Fitting a nanobody to the surface of BamE

The surface covered by this nanobody is a patch of helices and loops on BamE, an outer membrane protein assembly factor from Flavobacterium. Hydrophobic side chains lie there among polar and charged ones. All the structures and binding effects described here come from calculation, and none has been measured.

The target sequence, which may be one domain of the protein, is: MKTKILILLIAFTFLSCKTNNSETDGKAKMTFEKAKWIEIKGGDYPYRDEMLSDLMESGILKTLHKQEVLELLGEPNRTDENFLFYTVSQQRLAFWPLHTKTLVIKFSGENTVEWVKIHE

The starting nanobody is: EVQLVESGGGLVQPGGSLRLSCTTSTSRFIIYSMGWYRQAPGKQRELVASISHSGKPKYADSMKGRFTISRDNARNTVFLEMNNLTTEDTAVYYCNANNILNPSSDNGYWGQGTQVTVSS

Co-folded model of the target and the binder:
């Protein structure tokens, strides 16, 4: 009985190896690519959410001036004085927006990135 | 202007291993994707491996499993670990840096290369 349980546990670990064949990391691990970042499909950005962790965790945005952010990310969805807003994703019920995920970049008076936040 | 200096080339026996290094002059290493290319006499320069600004590697199909690219942002350095070398790996190896803010057709910056010779 204990030997059969051990064999089944080994089989479960091999079934867990099947999980390694799935796209377990795909959501948060897409490498940033400008062409995919700017792509629009049906009013939505199909790839921005998947590239967000690559942008945030690399620390690259905090090294940039405002013009360099615009060069990297393209036209923002909204601007306000010292802020750029990039819509990452939006969940809707019919045409009603329920959740909007936004990359928010604040600049100092010297046009350097002061902070980067995700607002949702 | 970014200067790239390769090192670590040399003569090695078949089946041996070698580690190439490329140090860059830039204080802004994080905005570059890095690559290793090679050129054998009479052949075109070919990609060996690349690594994104965030550390995501890509390999030419023929190099997969034998070569490992990595980067050290604190030292402004990219590495290529080459294992199980054969005489077909004999070439000049070039370091390349491309600015991801303006991914350009101008091929970025290149080092002068380091010779790798695999011979009995």
């Amino acid at each position: 009985m204990k030997t059969k349980i051990l064999i089944l546990l080994i089989a479960f670990t091999f079934l867990s190896c099947k999980t390694n064949n799935s796209e377990t990391d795909g959501k948060a691990k897409m490498t940033f690519e400008k062409a995919k970042w700017i792509e629009i499909k049906g009013g939505d950005y199909p790839y921005r959410d998947e590239m967000l962790s690559d942008l945030m965790e690399s620390g690259i945005l905090k090294t940039l001036h405002k013009q360099e952010v615009l060069e990297l990310l393209g036209e923002p969805n909204r601007t306000d004085e010292n802020f750029l807003f990039y819509t990452v994703s939006q969940q809707r019920l019919a045409f009603w927006p329920l959740h909007t995920k936004t990359l928010v970049i604040k600049f100092s008076g010297e046009n350097t990135v002061e902070w980067v936040k995700i607002h949702e | 202007e970014v200067q790239l200096v390769e090192s670590g080339g040399g003569l090695v026996q078949p089946g041996g291993s070698l580690r190439l290094s490329c140090t860059t002059s830039t204080s802004r290493f994080i905005i570059y994707s890095m690559g290793w290319y090679r050129q054998a006499p009479g052949k075109q320069r070919e990609l060996v491996a690349s690594i994104s600004h965030s550390g995501k590697p890509k390999y030419a199909d023929s190099m997969k499993g034998r070569f490992t690219i990595s980067r050290d942002n604190a030292r402004n350095t990219v590495f290529l670990e080459m294992n199980n070398l054969t005489t077909e790996d004999t070439a000049v190896y070039y370091c390349n840096a491309n600015n991801i803010l303006n991914p350009s057709s101008d091929n970025g910056y290149w080092g002068q290369g380091t010779q790798v010779t695999v011979s009995s």

Residues are numbered sequentially along each chain, not by an antibody scheme. In the nanobody's CDR1, Arg28 forms a salt bridge with target Glu68 and a hydrogen bond to the backbone of target Thr63, while Ile30 and Ile31 rest on target Thr63 and Ile60, respectively. In CDR2, His53 also meets Ile60, and Ser54 hydrogen-bonds to target Asp54. In CDR3, Ile100 lies against target Ile60 and Leu72, and Leu101 against target Leu64, Glu68 and Leu72. Each candidate carries substitutions in the nanobody and is compared with the best design so far.

The first candidate combines H53F and K56R in CDR2 with N99L in CDR3, and predicted binding is weaker. Where His53 reached only target Ile60, Phe53 adds Phe32 and Ser58. Arg56 settles against target Thr31, which the lysine only grazed along with Met30, and position 99 has no lasting contact in either form. However, the nanobody's Ile31 loses its hold on Ile60. No single substitution can be blamed, and the starting design is kept.

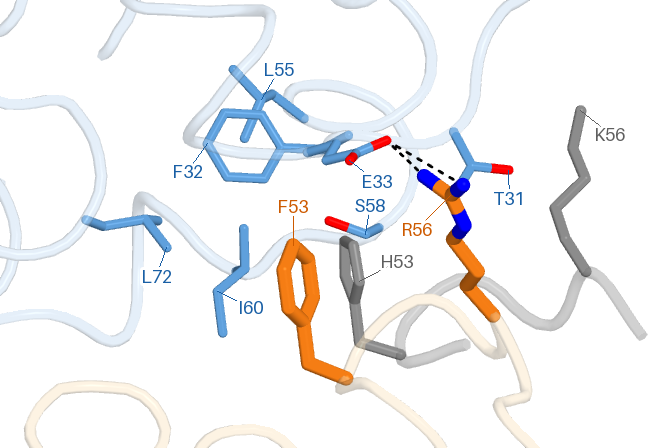
H53F and K56R near target Thr31, Phe32, Ser58 and Ile60, with old side chains in gray, new ones in orange and target residues in blue. In every panel, a dashed line is a polar contact in that particular model; the description keeps to bonds found in a majority of the models.

With I31L, N98L and I100V together, the modelled interaction gets stronger. Leu31 rests on target Ile60 as isoleucine did, position 98 stays off the target, and the shorter Val100 only brushes Ile60 and Leu72. These contacts do not explain the gain, and its source among the three is unknown. All three are carried forward.

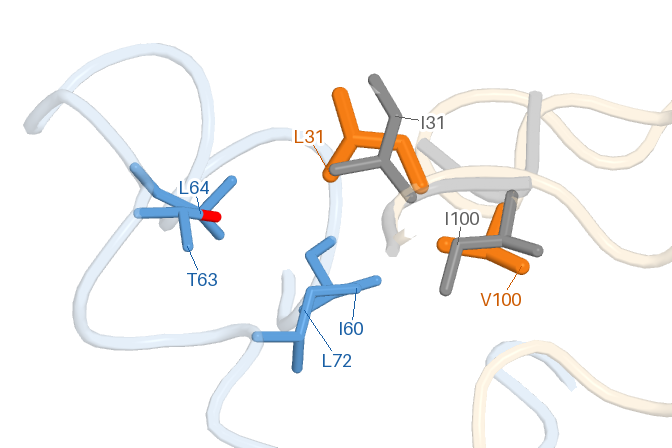
I31L and I100V beside target Ile60, Thr63, Leu64 and Leu72.

Next comes L101N, which is strongly disfavored by the calculation. In the best design so far, Leu101 lies against target Glu68 and Leu72; with asparagine, the nanobody cannot be placed reliably. A short polar amide is probably a poor cover for a leucine and the carbon stem of a glutamate. Leu101 stays.

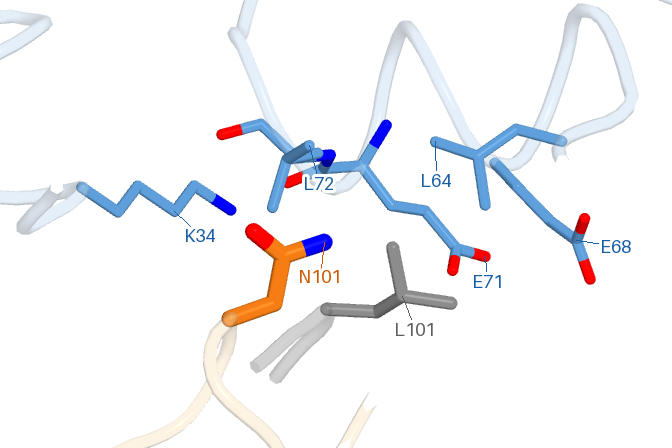
L101N laid onto the earlier design's pose, near target Lys34, Leu64, Glu68, Glu71 and Leu72.

The candidate with L31F comes out far behind in the prediction. Leucine fitted against target Ile60, but phenylalanine yields no dependable model of the complex. Both are hydrophobic, which suggests that the broad, rigid ring is the wrong shape for this space. Leu31 is kept.

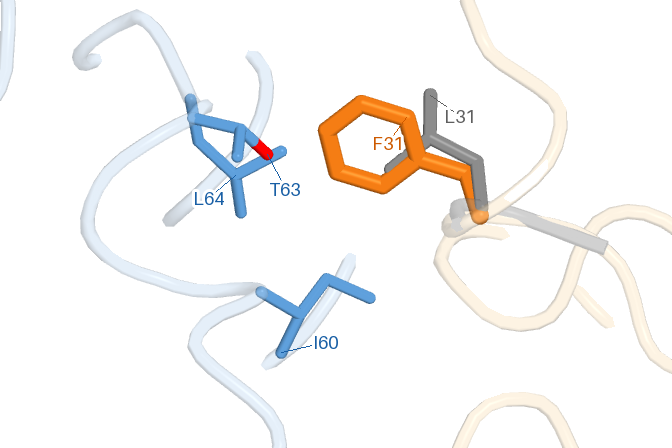
L31F laid onto the earlier design's pose, near target Ile60, Thr63 and Leu64.

Combining L31V, L101I and P103A leaves predicted binding about the same. Val31 keeps the contact with target Ile60. Ile101 keeps Glu68 and trades Leu72 for Leu64 and Glu71, while neither proline nor alanine at 103 engages the target consistently. Positions 31 and 101 appear to accept other branched aliphatic side chains, but the set is not adopted.

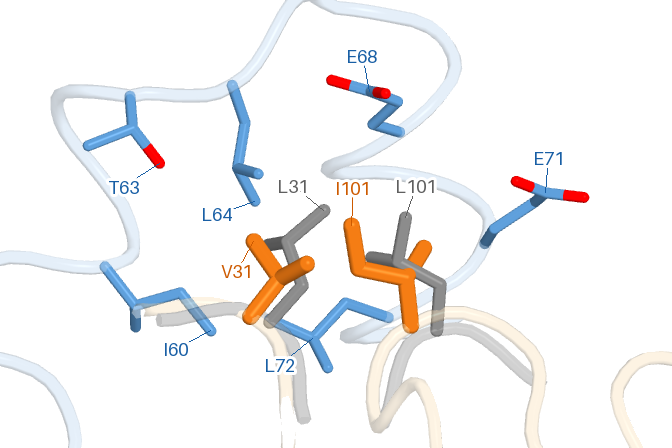
L101I and L31V among target Ile60, Thr63, Leu64, Glu68, Glu71 and Leu72.

For L101M, the calculation shows no clear preference. Methionine retains leucine's contacts with target Glu68 and Leu72, adds Leu64 and Glu71, and makes a backbone hydrogen bond to Lys34. Its flexible nonpolar chain seems to suit the site, yet touching more residues need not improve a design. Leucine remains.

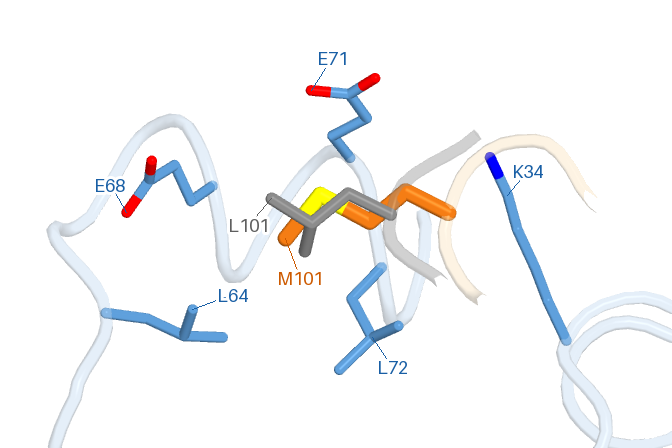
L101M with target Lys34, Leu64, Glu68, Glu71 and Leu72.

The substitution L31P makes predicted binding much weaker. Where Leu31 sat against target Ile60, the model now offers no trustworthy arrangement. Proline restricts the backbone and removes its amide hydrogen, so it may distort CDR1 as well as shorten the side chain's reach. It is discarded.

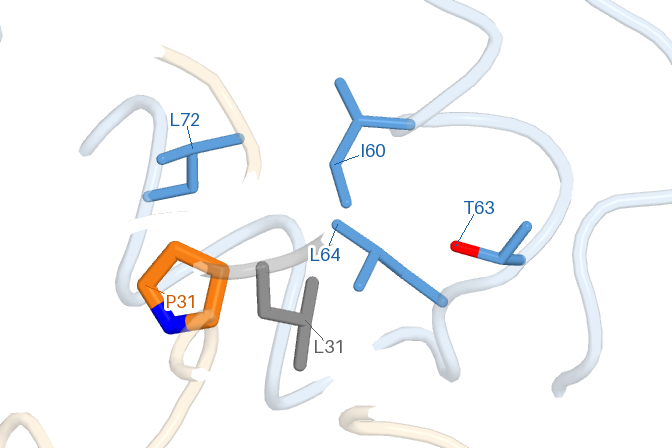
L31P near target Ile60, Thr63, Leu64 and Leu72.

H53F, now made alone, is favored by the calculation. Histidine touched only target Ile60, whereas phenylalanine spans Phe32, Ser58 and Ile60, and the nanobody's Ile30 also gains contact with Ile60. A nonpolar ring plausibly suits these hydrophobic neighbors better than a polar imidazole. The first candidate's setback may therefore have come from its other substitutions or its different background. Phe53 joins the best design so far.

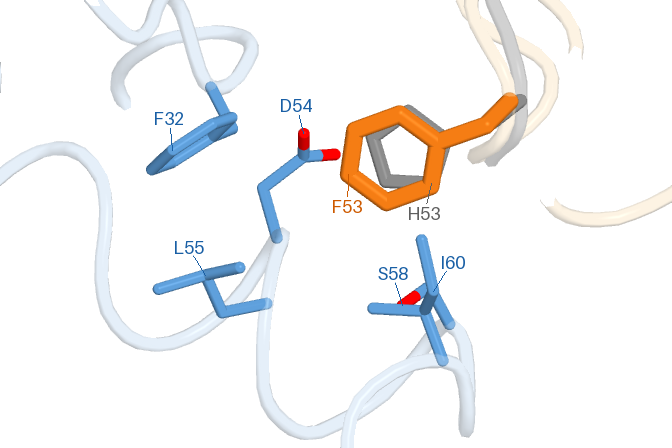
H53F beside target Phe32, Asp54, Leu55, Ser58 and Ile60.

With S105A in CDR3, the modelled interaction is essentially unchanged. Neither side chain keeps in touch with the target, so removing the hydroxyl has little to disturb. Ser105 stays.

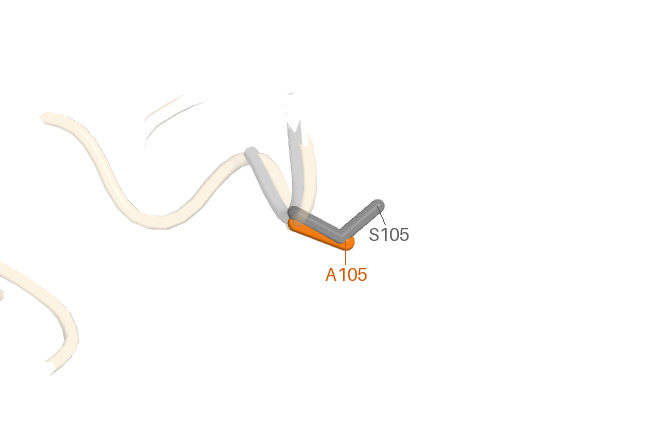
S105A, with no target residue close enough to be drawn.

The I30E candidate comes out behind in the prediction. Ile30 lay against target Ile60 and Thr63, and glutamate only skims them. Elsewhere, Val100 gains contact with target Phe32 and Leu101 a backbone hydrogen bond to Lys34, but these do not compensate. A carboxylate probably prefers water to this largely nonpolar spot. Ile30 is retained.

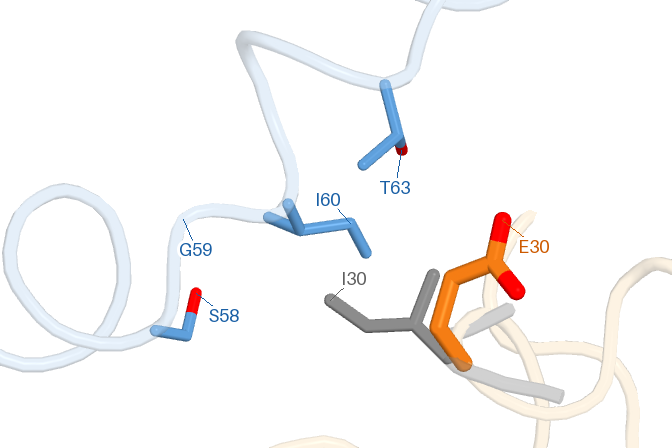
I30E near target Ser58, Gly59, Ile60 and Thr63.

After R28Y, predicted binding is far weaker. Arginine supplied both the salt bridge to target Glu68 and the hydrogen bond to the Thr63 backbone, and with tyrosine the placement of the nanobody becomes uncertain. Tyrosine is large and can donate a hydrogen bond, but it lacks the positive charge. It is rejected.

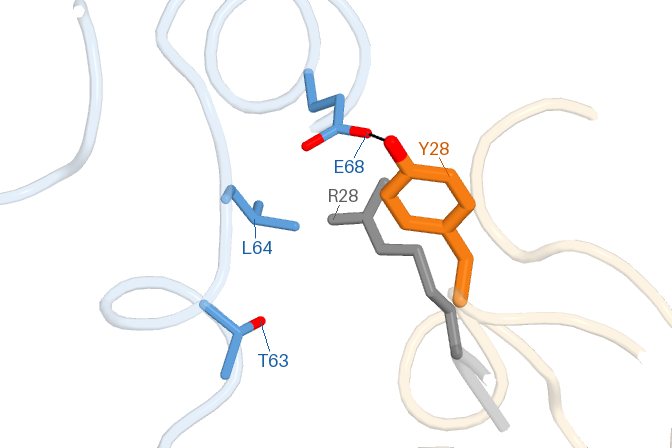
R28Y beside target Thr63, Leu64 and Glu68.

At the same position, R28A is heavily disfavored by the calculation. A methyl group can replace neither of arginine's bonds to target Glu68 and Thr63, and again no reliable complex emerges. Since a large and a small replacement fare alike, the likely cause is loss of the charged, hydrogen-bonding guanidinium group. Arg28 stays.

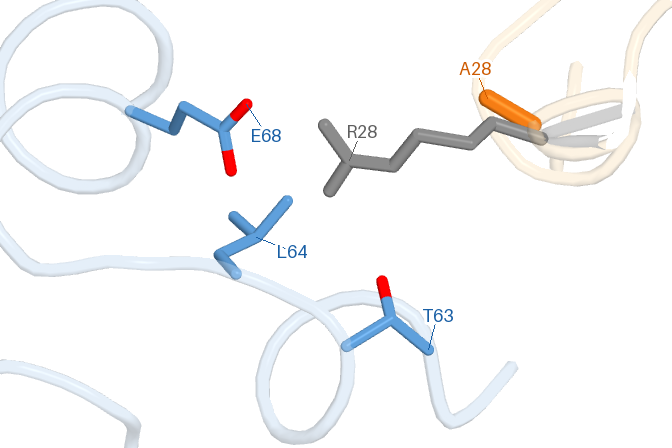
R28A laid onto the earlier design's pose, near target Thr63, Leu64 and Glu68.

Another candidate joins F53H, V100I and L101I, and the modelled interaction gets much weaker. His53 hydrogen-bonds to target Asp54 but gives up the ring's packing on Phe32, Ser58 and Ile60. Ile100 sits more firmly on Ile60 and Leu72 than valine did, Ile101 adds Glu71 to Glu68 and Leu72, and the nanobody's Lys56 loses contact with target Thr31. Removing Phe53 is a reasonable suspect, given its earlier benefit, though this combination cannot isolate it. None of the three is kept.

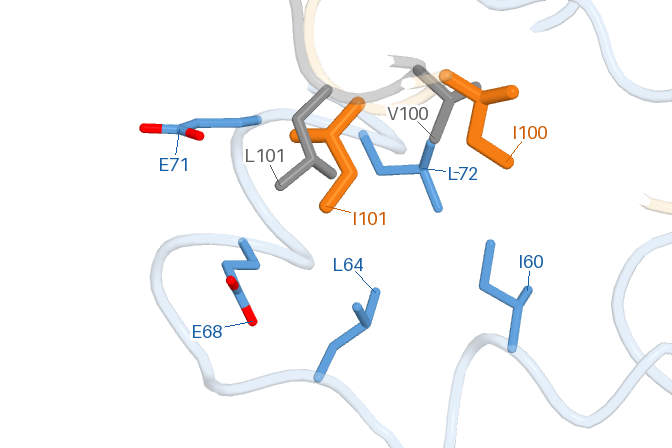
L101I and V100I near target Ile60, Leu64, Glu68, Glu71 and Leu72.

With F29L in CDR1, predicted binding is stronger. Neither residue makes a persistent contact with the target, so the contacts offer no explanation. One possibility is that leucine changes how the loop presents its neighbors Arg28, Ile30 and Leu31. Leu29 is carried forward.

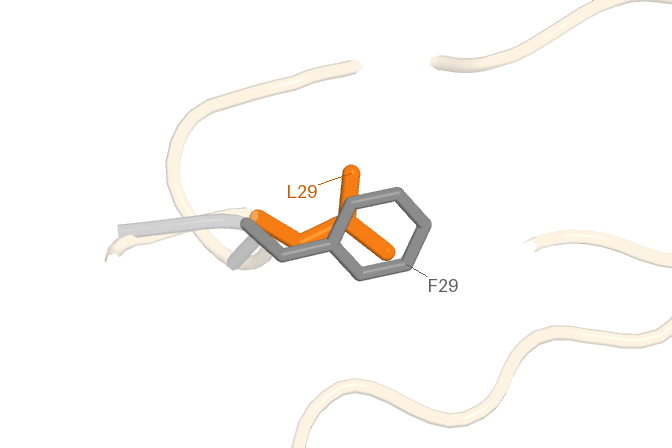
F29L, with no target residue near enough to appear.

The combination of S52G, F53V and P103V falls far behind in the prediction. Gly52 loses serine's light touch on target Thr31. Val53 reaches only Ser58, leaving Phe32 and Ile60, and Val103 lacks the contact that Pro103 makes with target Lys34 in the best design so far. Valine looks too short to do the ring's job, although glycine and the loss of proline could also loosen the loops. The set is dropped.

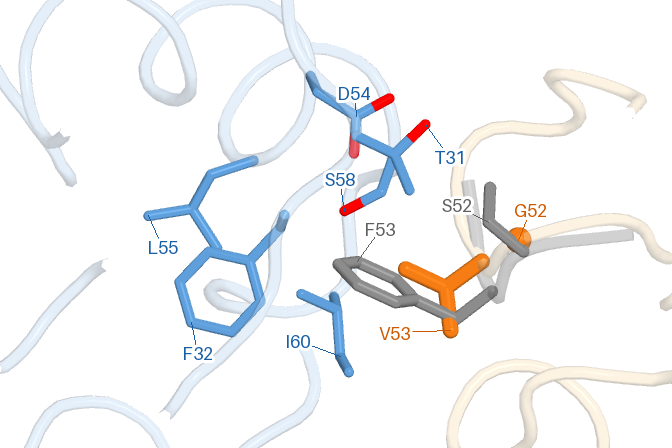
F53V and S52G near target Thr31, Phe32, Asp54, Leu55, Ser58 and Ile60.

For L101H, the modelled interaction is much weaker. Leucine's fit against target Glu68 and Leu72 gives way to a complex that cannot be modelled with confidence. Taken with asparagine, isoleucine and methionine, this suggests that the position needs a nonpolar side chain despite the nearby glutamates. Leu101 is kept.

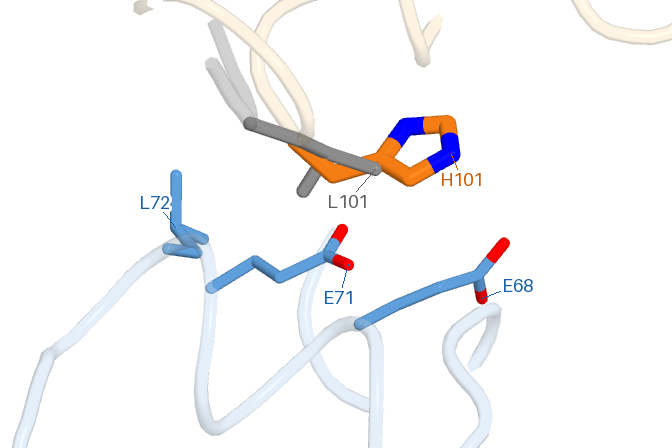
L101H beside target Glu68, Glu71 and Leu72.

The neighboring substitution N102R comes out about level in the prediction. Asparagine had no regular partner on the target, and arginine forms a salt bridge with Glu71. An ion pair may repay little more than the cost of shedding water and ordering a long side chain. Asn102 remains.

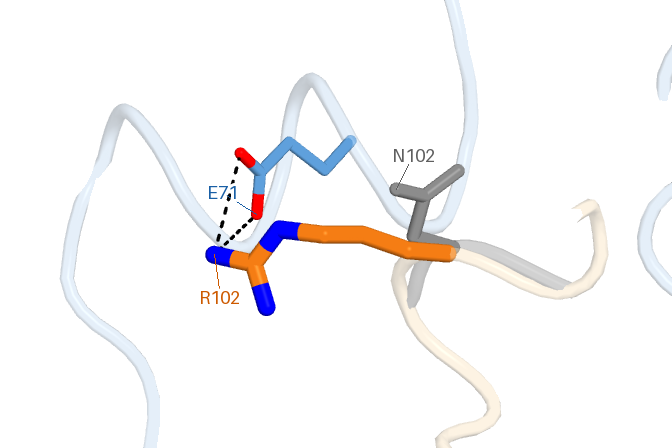
N102R with target Glu71.

Together, L98Q, V100I and S105P are neither favored nor disfavored by the calculation. Positions 98 and 105 stay clear of the target. Ile100 touches target Ile60 as well as the Leu72 that valine reached, but the nanobody's Leu31 loses Ile60. One contact may simply replace another, and the set is not adopted.

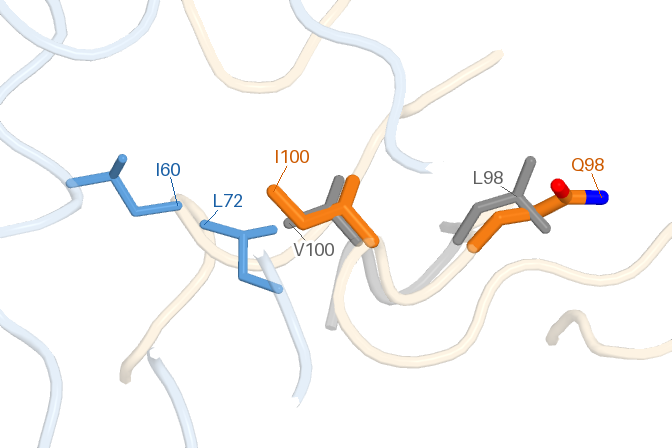
V100I and L98Q with target Ile60 and Leu72.

S105A, tried in the design that now carries Leu29, leaves predicted binding much as it was. As before, neither serine nor alanine holds a contact with the target, and serine is kept.

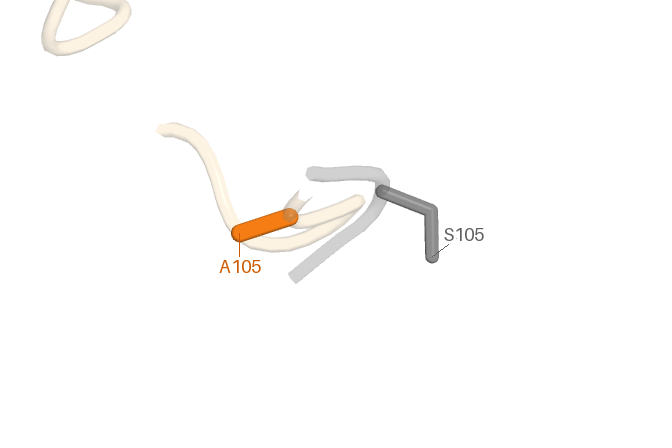
S105A, shown without target residues because none lies close enough.

The best design overall carries F29L, I31L, H53F, N98L and I100V. Its predicted binding is far stronger than that of the starting nanobody, and its interface is modelled with confidence.

Its sequence is: EVQLVESGGGLVQPGGSLRLSCTTSTSRLILYSMGWYRQAPGKQRELVASISFSGKPKYADSMKGRFTISRDNARNTVFLEMNNLTTEDTAVYYCNALNVLNPSSDNGYWGQGTQVTVSS

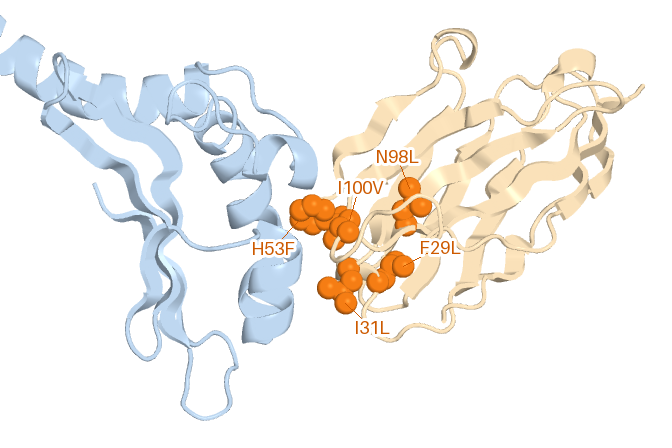
The whole final complex, with the target in pale blue, the nanobody in pale orange and the side chains that differ from the start as orange spheres.

Against this surface of BamE, the predictions favor hydrophobic cover for the target's Phe32, Ile60 and Leu72, with a charged anchor alongside. That anchor is the nanobody's Arg28, bonded to target Glu68 and the Thr63 backbone, while Ser54 keeps its hydrogen bond to target Asp54. Around target Ile60, the calculation prefers isoleucine at nanobody position 30, a branched aliphatic residue at 31, and phenylalanine at 53, whose ring extends to Phe32 and Ser58. Over target Leu72, it accepts valine or isoleucine at 100 and leucine or methionine at 101, and Pro103 rests on target Lys34. Leucine at 29 is favored without a steady contact of its own. The predictions argue against losing Arg28 or the Phe53 ring, and against glutamate at 30, phenylalanine or proline at 31, and asparagine or histidine at 101. Extra contacts with target Glu71 and changes at nanobody position 105 bring no clear predicted gain.